The target is a peptidase M48 domain-containing protein from Azonexus: MKKIILATALVVLASGCTEQLRRAGITDENINAVASVAGTLNKPDTTPAEEARIGHAAASMLLGAAPLVNDQEMMQYINQLGGWLARHTGRNDINWRFGVINSSNVNAFAAPDGYVFVTKGLLRELGNESELAGVVAHEMAHVIKRHYVIAMRKKDTSGAFANLAATSARSAGVKGADLAAEPLANLAQNMYSSGLDKGDEYDADRLGVIYATRAGYDPYGLPRVINLYASKAGSSGFELLFSTHPSPQDRLQQLDKVMGERFAAYEANSVIDNAAFKRIQTRAIKLADPKR

The starting design is a 92-residue helical minibinder: MFEEYYKKLREKLSKKFSPKEAEEVAKEMIEIQEKLIPIMRKGMITLGQWPGMTREEAEKKFEEEALPEMEDYLKALKKALKDFEEERKKEE

In silico complex, binder last:
Amino acid sequence: MKKIILATALVVLASGCTEQLRRAGITDENINAVASVAGTLNKPDTTPAEEARIGHAAASMLLGAAPLVNDQEMMQYINQLGGWLARHTGRNDINWRFGVINSSNVNAFAAPDGYVFVTKGLLRELGNESELAGVVAHEMAHVIKRHYVIAMRKKDTSGAFANLAATSARSAGVKGADLAAEPLANLAQNMYSSGLDKGDEYDADRLGVIYATRAGYDPYGLPRVINLYASKAGSSGFELLFSTHPSPQDRLQQLDKVMGERFAAYEANSVIDNAAFKRIQTRAIKLADPKR
Amino acid sequence: MFEEYYKKLREKLSKKFSPKEAEEVAKEMIEIQEKLIPIMRKGMITLGQWPGMTREEAEKKFEEEALPEMEDYLKALKKALKDFEEERKKEE
């Protein structure tokens, strides 16, 4: 039954990929590496239809926790920027859908089947369009590399249900804490709590820089955002970001290692539409939080 | 779908937990599921309207496609809880 796992589909959002997957690179061999590490070779492949159901459920849960902004210009802008980035990924076959979530938390999200969200809180904190492009491209890389789908398949489906239920219940069962107190934070933690491994994040960082650079943005946009995260550790509104991503220091170290000096010329020649970005940022600053 | 959810819940929780622990886990899972139902409804309405459904169409889609599954899961949790309560009492 197509709907059998709707309540449990969010379960499979995270299990660590091993360092072996990271070393194998970002190729179609990720499926084979997952099978060799997970030990569940007879698990059915995730079909496009099944991936679409998983993505729809994940996106629905995120948007149930906090709505999309009710601002047509902001929604058009993010879809224009994301659509432009998509042309530089080689994956225009994906039905990309980009949205701005009306939340003051600072984060971005991806879900299977081409869903990418940024929060208005993130828009408020970024310095320019290349920084936004870097973040969006990072999230698109998770979709392109199927990090969430592969992480889901690594979990033993016979045990994954009970493990997620117990983990979610312990997380929600702390006295005074529950899903109703901070729905977006709790859902994001549950979606990412079994974790993409550090290798998946490093792959997404590297590909994010590549995609943004191909699209004509400053390749150092994403590194600047990661450095912003480092400088804002412990600040109000950034808690989601720290719970869903590895250490910004580790990410910057890995990016520096793989970028070297290869991207310096692209920085000098980058094209940034700061006027459009600043207009959208101003709208994000003025936008009221959603009514309860 | 109730029977499938119930069978899996019983199998997985019994494997990992004593009846007392399974009872406590089931109670917390019920609380979570009760909160997730309205969250999923709101999210499916929002997502449906994004590609152009009316609110009424998106709400009907939730009520026909997601709600029955989520309610069956909730019923399965409640039955599992009752069973674990009875098993705990037998051990006491």

The site centers on a target helix carrying H56, S60, M61, L63 and G64, which the binder's second helix covers with largely nonpolar residues, including L36, I39, M40 and L47. Next to it, binder W50 rests on a patch formed by target L68, M75 and the strand residues R97, F98, G99 and F117. All structures and binding outcomes here are predicted by computer rather than measured.

## Mutant 1: E28L

E28L scores level with the starting design. In binder helix 2, E28 has no stable target partner, whereas leucine reaches target Q20 and L21. The binder also shifts, and its E69 leaves target K3 and L6, so gain and loss may cancel. The mutation is not kept.

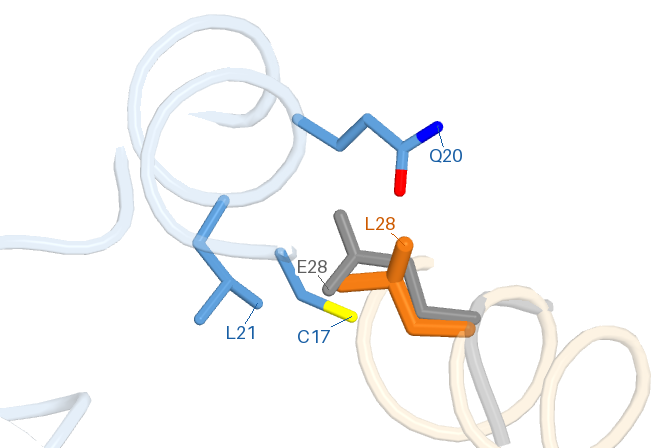
E28L, with the old side chain in gray, the new one in orange, and target C17, Q20 and L21 in blue. Dashes in these pictures mark polar contacts in a single prediction; the discussion ignores those that don't recur across predictions.

## Mutant 2: I32M and G43A

I32M with G43A comes out far behind in the prediction and is dropped. Both sit in helix 2, where I32 grazes target L179 and G43 lies close to target S60, L63 and G64. The mutant cannot be placed reliably on the target. Glycine lets helices approach closely, so even an added methyl group might obstruct the fit, but neither mutation is tested alone.

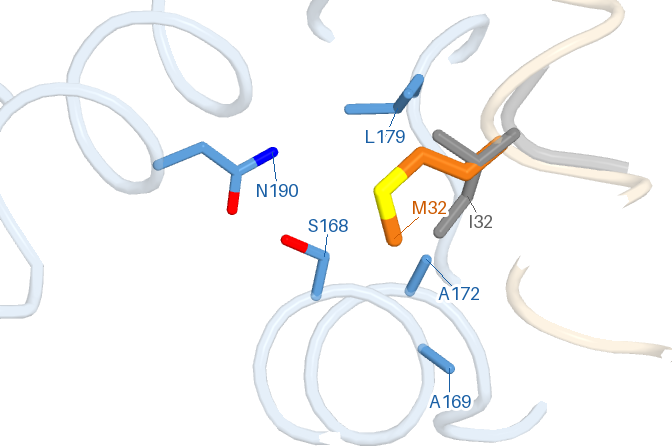
I32M, shown with target S168, A169, A172 and L179.

## Mutant 3: Y73W

Y73W makes little predicted difference. The tyrosine, in helix 3, has no lasting target contact. The larger tryptophan reaches target L10 and L41, while binder L47 adds target A59 and S60. These extra contacts bring no evident benefit, and the starting design stays.

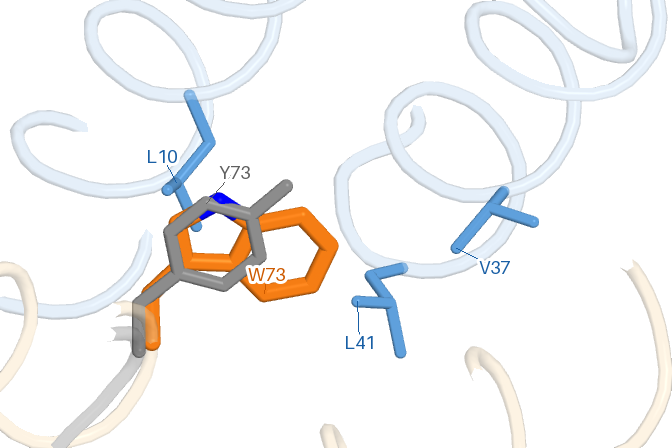
Y73W beside target L10, V37 and L41.

## Mutant 4: K35E and I39R

Together, K35E and I39R tie with the starting design and are not kept. Binder position 35 touches target L179 with either charge. I39 lies against target M61, G64 and L187, while arginine retains G64, reaches P183 and hydrogen-bonds to the L179 backbone. The binder shifts, apparently trading one set of contacts for a comparable one.

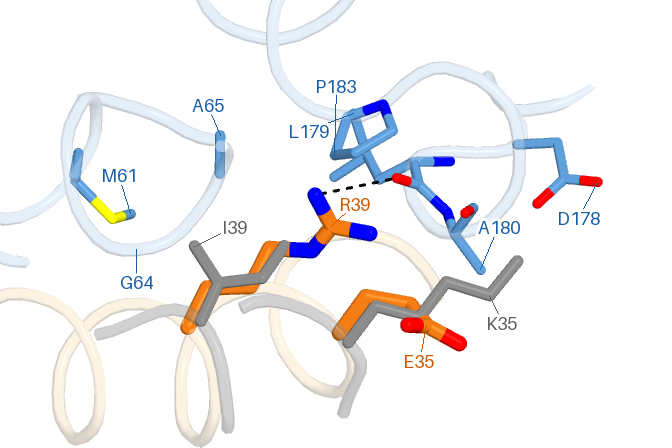
I39R and K35E with target M61, G64, L179 and P183.

## Mutant 5: Y5L

The predicted effect of Y5L is neutral. In helix 1, Y5 only brushes target K3 and L6, and leucine only brushes target N42. Exchanging such marginal contacts plausibly matters little, and the tyrosine stays.

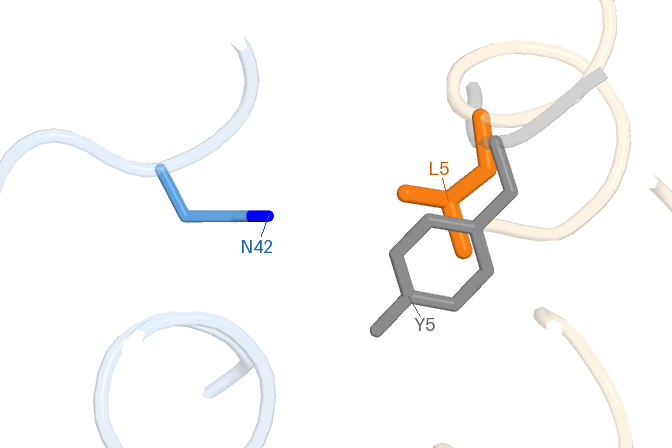
Y5L near target N42.

## Mutant 6: Y5I and Y73V

Y5I with Y73V scores about the same as the starting design. In a shifted pose, isoleucine loses the faint contacts of Y5, while valine gives binder position 73 a contact with target L10. Neither aromatic ring seems essential at this stage, but neither mutation is kept.

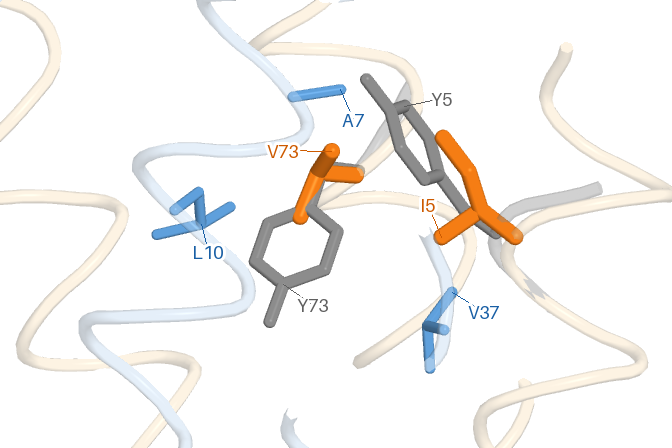
Y73V and Y5I with target A7, L10 and V37.

## Mutant 7: I39N and M40W

Combining I39N and M40W gives a far poorer predicted binder, which is discarded. Both original residues lie against target M61 in the middle of the site, with M40 also touching target S60. The mutant has no dependable pose. Tryptophan may be too bulky here, or asparagine too short and polar to replace isoleucine, and the pair cannot separate these explanations.

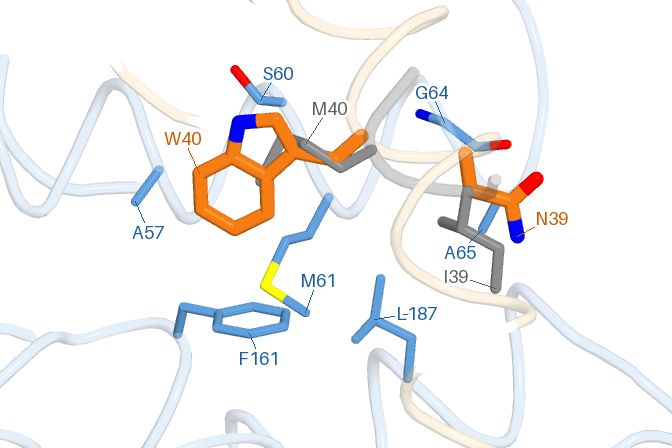
M40W and I39N with target A57, S60, M61 and G64.

## Mutant 8: Y5V and Y73I

Y5V plus Y73I comes out even in the prediction. The binder shifts, V5 finds no regular partner, and I73 just skims target T8. Like the tyrosines they replace, both appear peripheral. The starting design is still the best design so far.

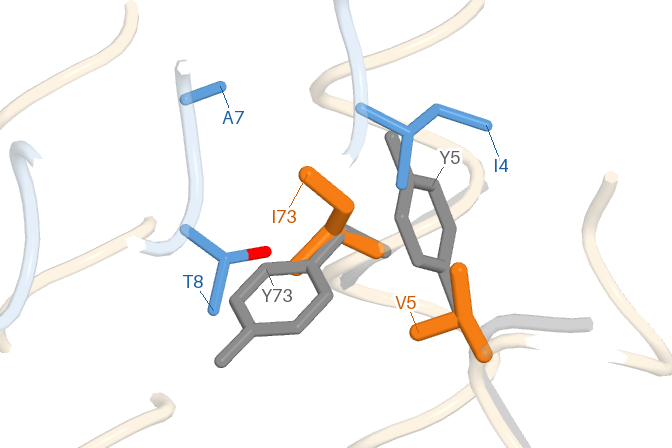
Y73I and Y5V with target I4, A7 and T8.

## Mutant 9: I39Q

I39Q scores above the starting design and becomes the best design so far. Glutamine preserves the contacts with target M61 and G64, exchanges L187 for A65, and hydrogen-bonds to the M61 backbone. Its methylene groups can cover nonpolar surface while its amide reaches one carbon farther than asparagine's.

The pose also shifts. Binder E4 now hydrogen-bonds to target S158, binder Y5 and K8 meet target A162 and D156, and binder E69 leaves target K3 and L6. The gain may owe as much to this repositioning as to glutamine's own bond.

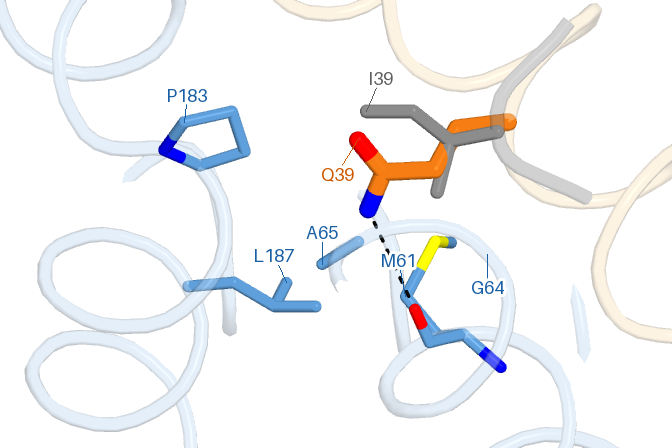
I39Q with target M61, G64, A65 and L187.

## Mutant 10: E4A and G43R

Adding E4A and G43R has a strongly negative predicted effect, and both are dropped. No convincing bound arrangement emerges. Alanine cannot make the side-chain hydrogen bond to target S158, and arginine puts a long, charged group where glycine approached target S60, L63 and G64. Both mutants that replace G43 fare badly, which suggests crowding, although each carries a second mutation.

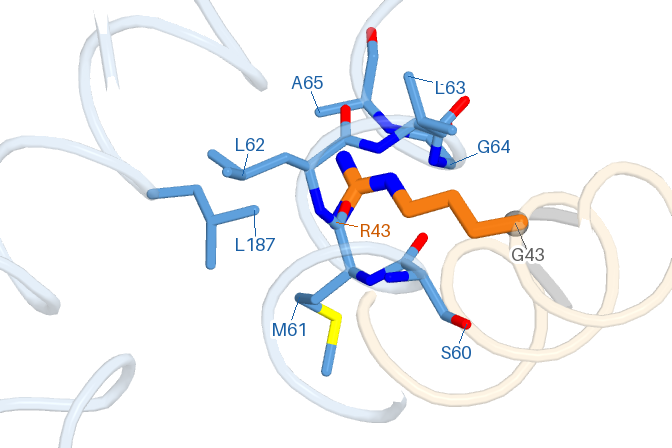
G43R with target S60, L63 and G64.

## Mutant 11: A66V and E69Y

A66V with E69Y scores far below the best design so far and is set aside. In the I39Q design, these helix 3 residues hold a target loop. A66 touches target F161. E69 lies against target G159 and F161, forms a salt bridge with target R53, and hydrogen-bonds to the backbone of target A160, F161 and A162.

The mutant sits differently, with V66 unengaged and Y69 against target V37. Tyrosine cannot reproduce a carboxylate's charge or bonding pattern, a likely cause of the loss, though valine's bulk may contribute.

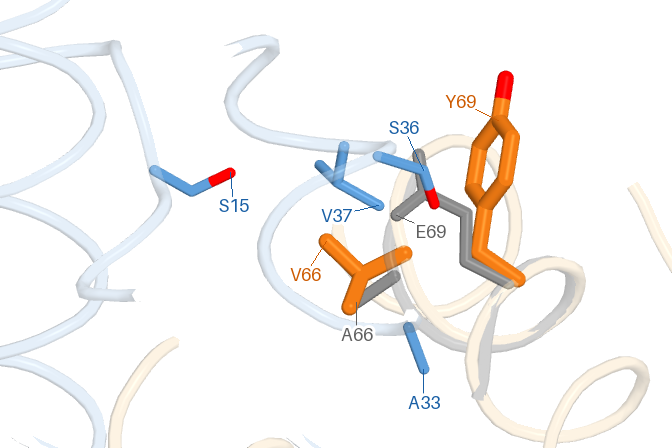
E69Y and A66V with target A33, S36 and V37.

## Mutant 12: M40A and E69K

With M40A and E69K, the design falls far behind in the prediction, so neither is kept. M40 spans target A57, S60, M61 and F161, whereas alanine reaches only M61. Lysine loses the whole E69 network, as might be expected when a positive charge replaces the partner of target R53. The binder shifts, and its Q39 loses the backbone bond. Either mutation could be costly.

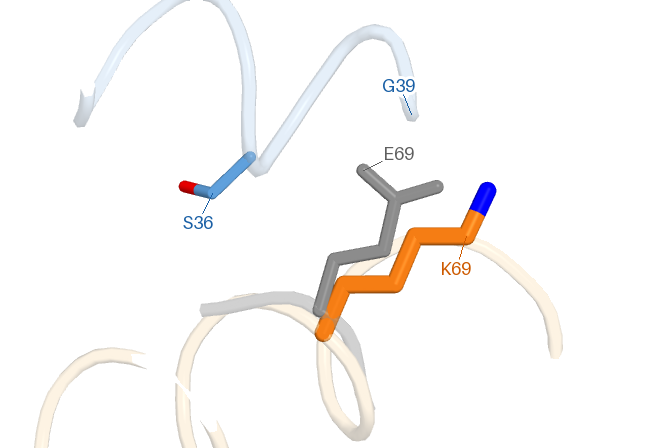
E69K with target S36 and G39.

## Mutant 13: L36S and W50F

L36S and W50F leave the prediction essentially unchanged and are not carried forward. L36 contacts target M61, A165 and L179, while serine only grazes the first two. Phenylalanine keeps tryptophan's contacts with target L68 and M75 but loses those with the strands. New contacts with target R170, including a salt bridge from binder E28, may compensate.

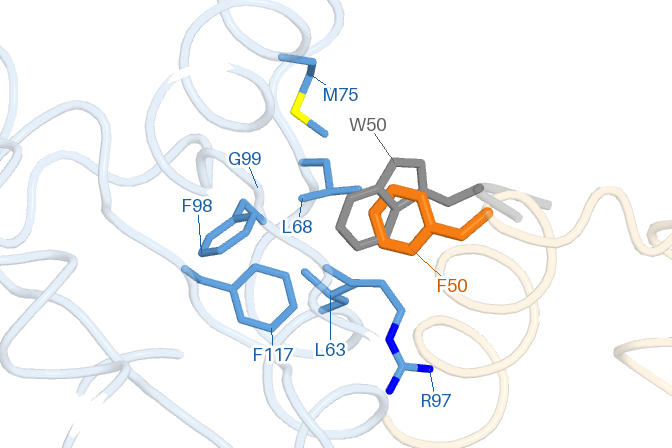
W50F with target L68, M75, R97 and F117.

## Mutant 14: L36N and K42R

L36N with K42R is a better predicted binder, and both join I39Q in the best design so far. Of leucine's partners, asparagine retains only target M61. Where K42 simply rested against target G64, arginine hydrogen-bonds to its backbone, a job well suited to the guanidinium group.

Elsewhere, binder E28 pairs with target R170 and binder Q33 bonds to the backbone of target A162, while contacts with target D156 are lost. The new polar bonds may explain the gain, but neither mutation can take sole credit.

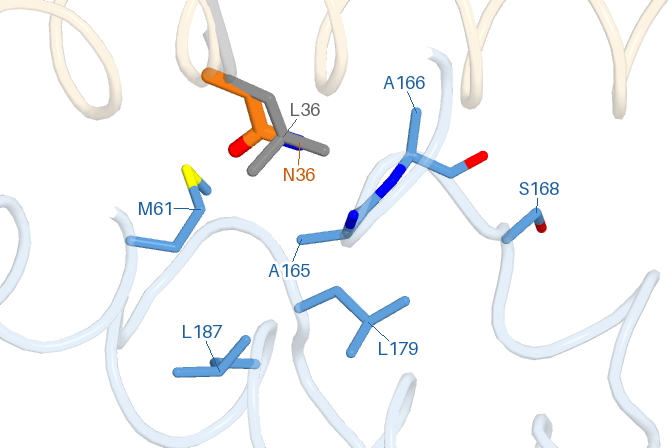
L36N with target M61, A165 and L179.

## Mutant 15: E24A and P51K

The predicted effect of E24A with P51K is positive, and both are carried forward. Alanine gives up a salt bridge to target R170. Farther along helix 2, P51 has no stable contact, whereas lysine lies against target R97 and Y115 and hydrogen-bonds to Y115. These additions may outweigh both the lost bridge and lysine's proximity to the like-charged R97. Removing proline could also help the helix, though the two mutations are not tested separately.

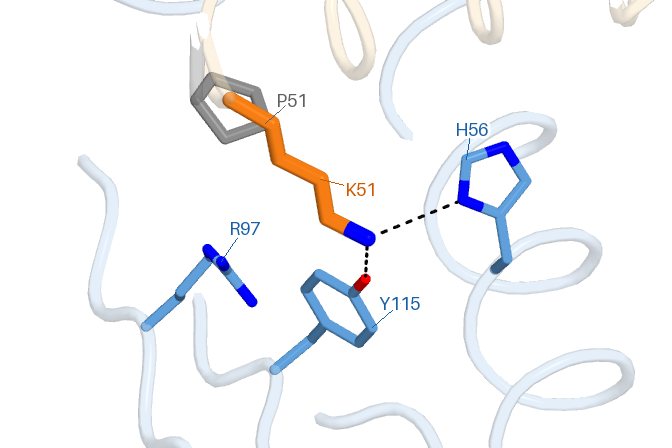
P51K with target H56, R97 and Y115.

## Mutant 16: Q39I and K51M

Q39I with K51M scores on a par with the best design so far and is not adopted. Isoleucine still touches target M61 and G64 but loses A65 and the backbone bond. Methionine keeps target R97 and loses Y115, while removing the charge repulsion. The effects may offset each other, or these hydrogen bonds may matter little in this design.

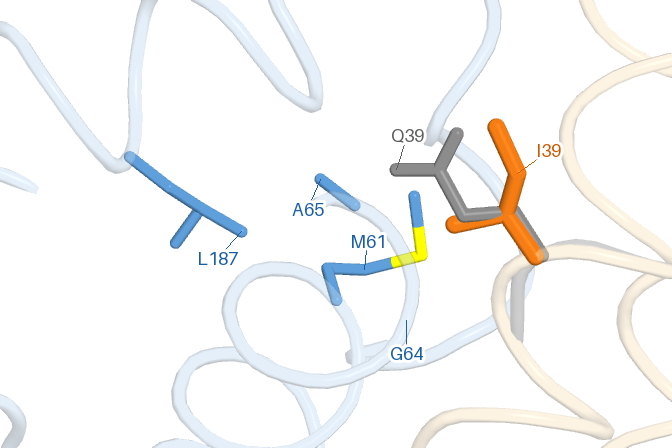
Q39I with target M61, G64, A65 and L187.

## The final design

The best design overall is mutant 15, which carries E24A, L36N, I39Q, K42R and P51K: MFEEYYKKLREKLSKKFSPKEAEAVAKEMIEIQEKNIPQMRRGMITLGQWKGMTREEAEKKFEEEALPEMEDYLKALKKALKDFEEERKKEE

It scores far above the starting design, and its interface is predicted with confidence.

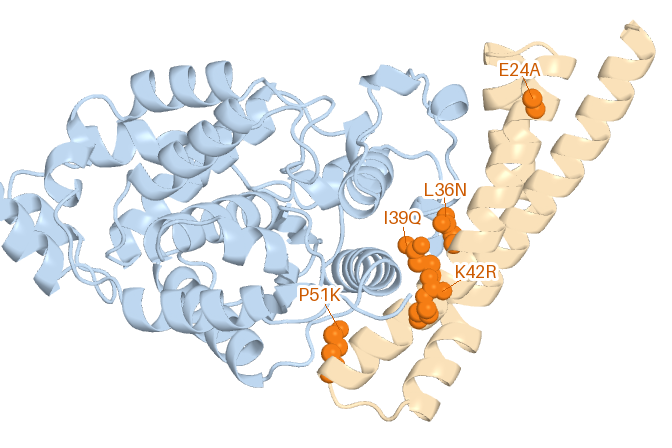
The final complex, with the target in pale blue, the binder in pale orange and side chains that differ from the start as orange spheres.

## What this target wants

The predictions favor a binder helix lying close along target H56 to A65. Binder M40, M44 and L47 provide nonpolar cover, while Q39 and R42 reach the target backbone with long hydrogen-bond donors, although isoleucine at 39 does as well alongside M51. Binder position 36 tolerates a small polar residue. An aromatic at binder position 50 covers target L68 and M75, and a long side chain at 51, lysine or methionine, reaches target R97.

On helix 3, the predictions favor glutamate at 69, linking target R53 to the backbone of target A160 and F161. Binder M40, M44, A66 and M70 gather around the F161 ring. Changes at binder positions 5, 28 and 73 matter little, at least in the starting design.

The large predicted losses all come from double mutants, so the cautions are inferences: avoid enlarging binder G43, removing the carboxylate of E69, or making M40 much larger or smaller.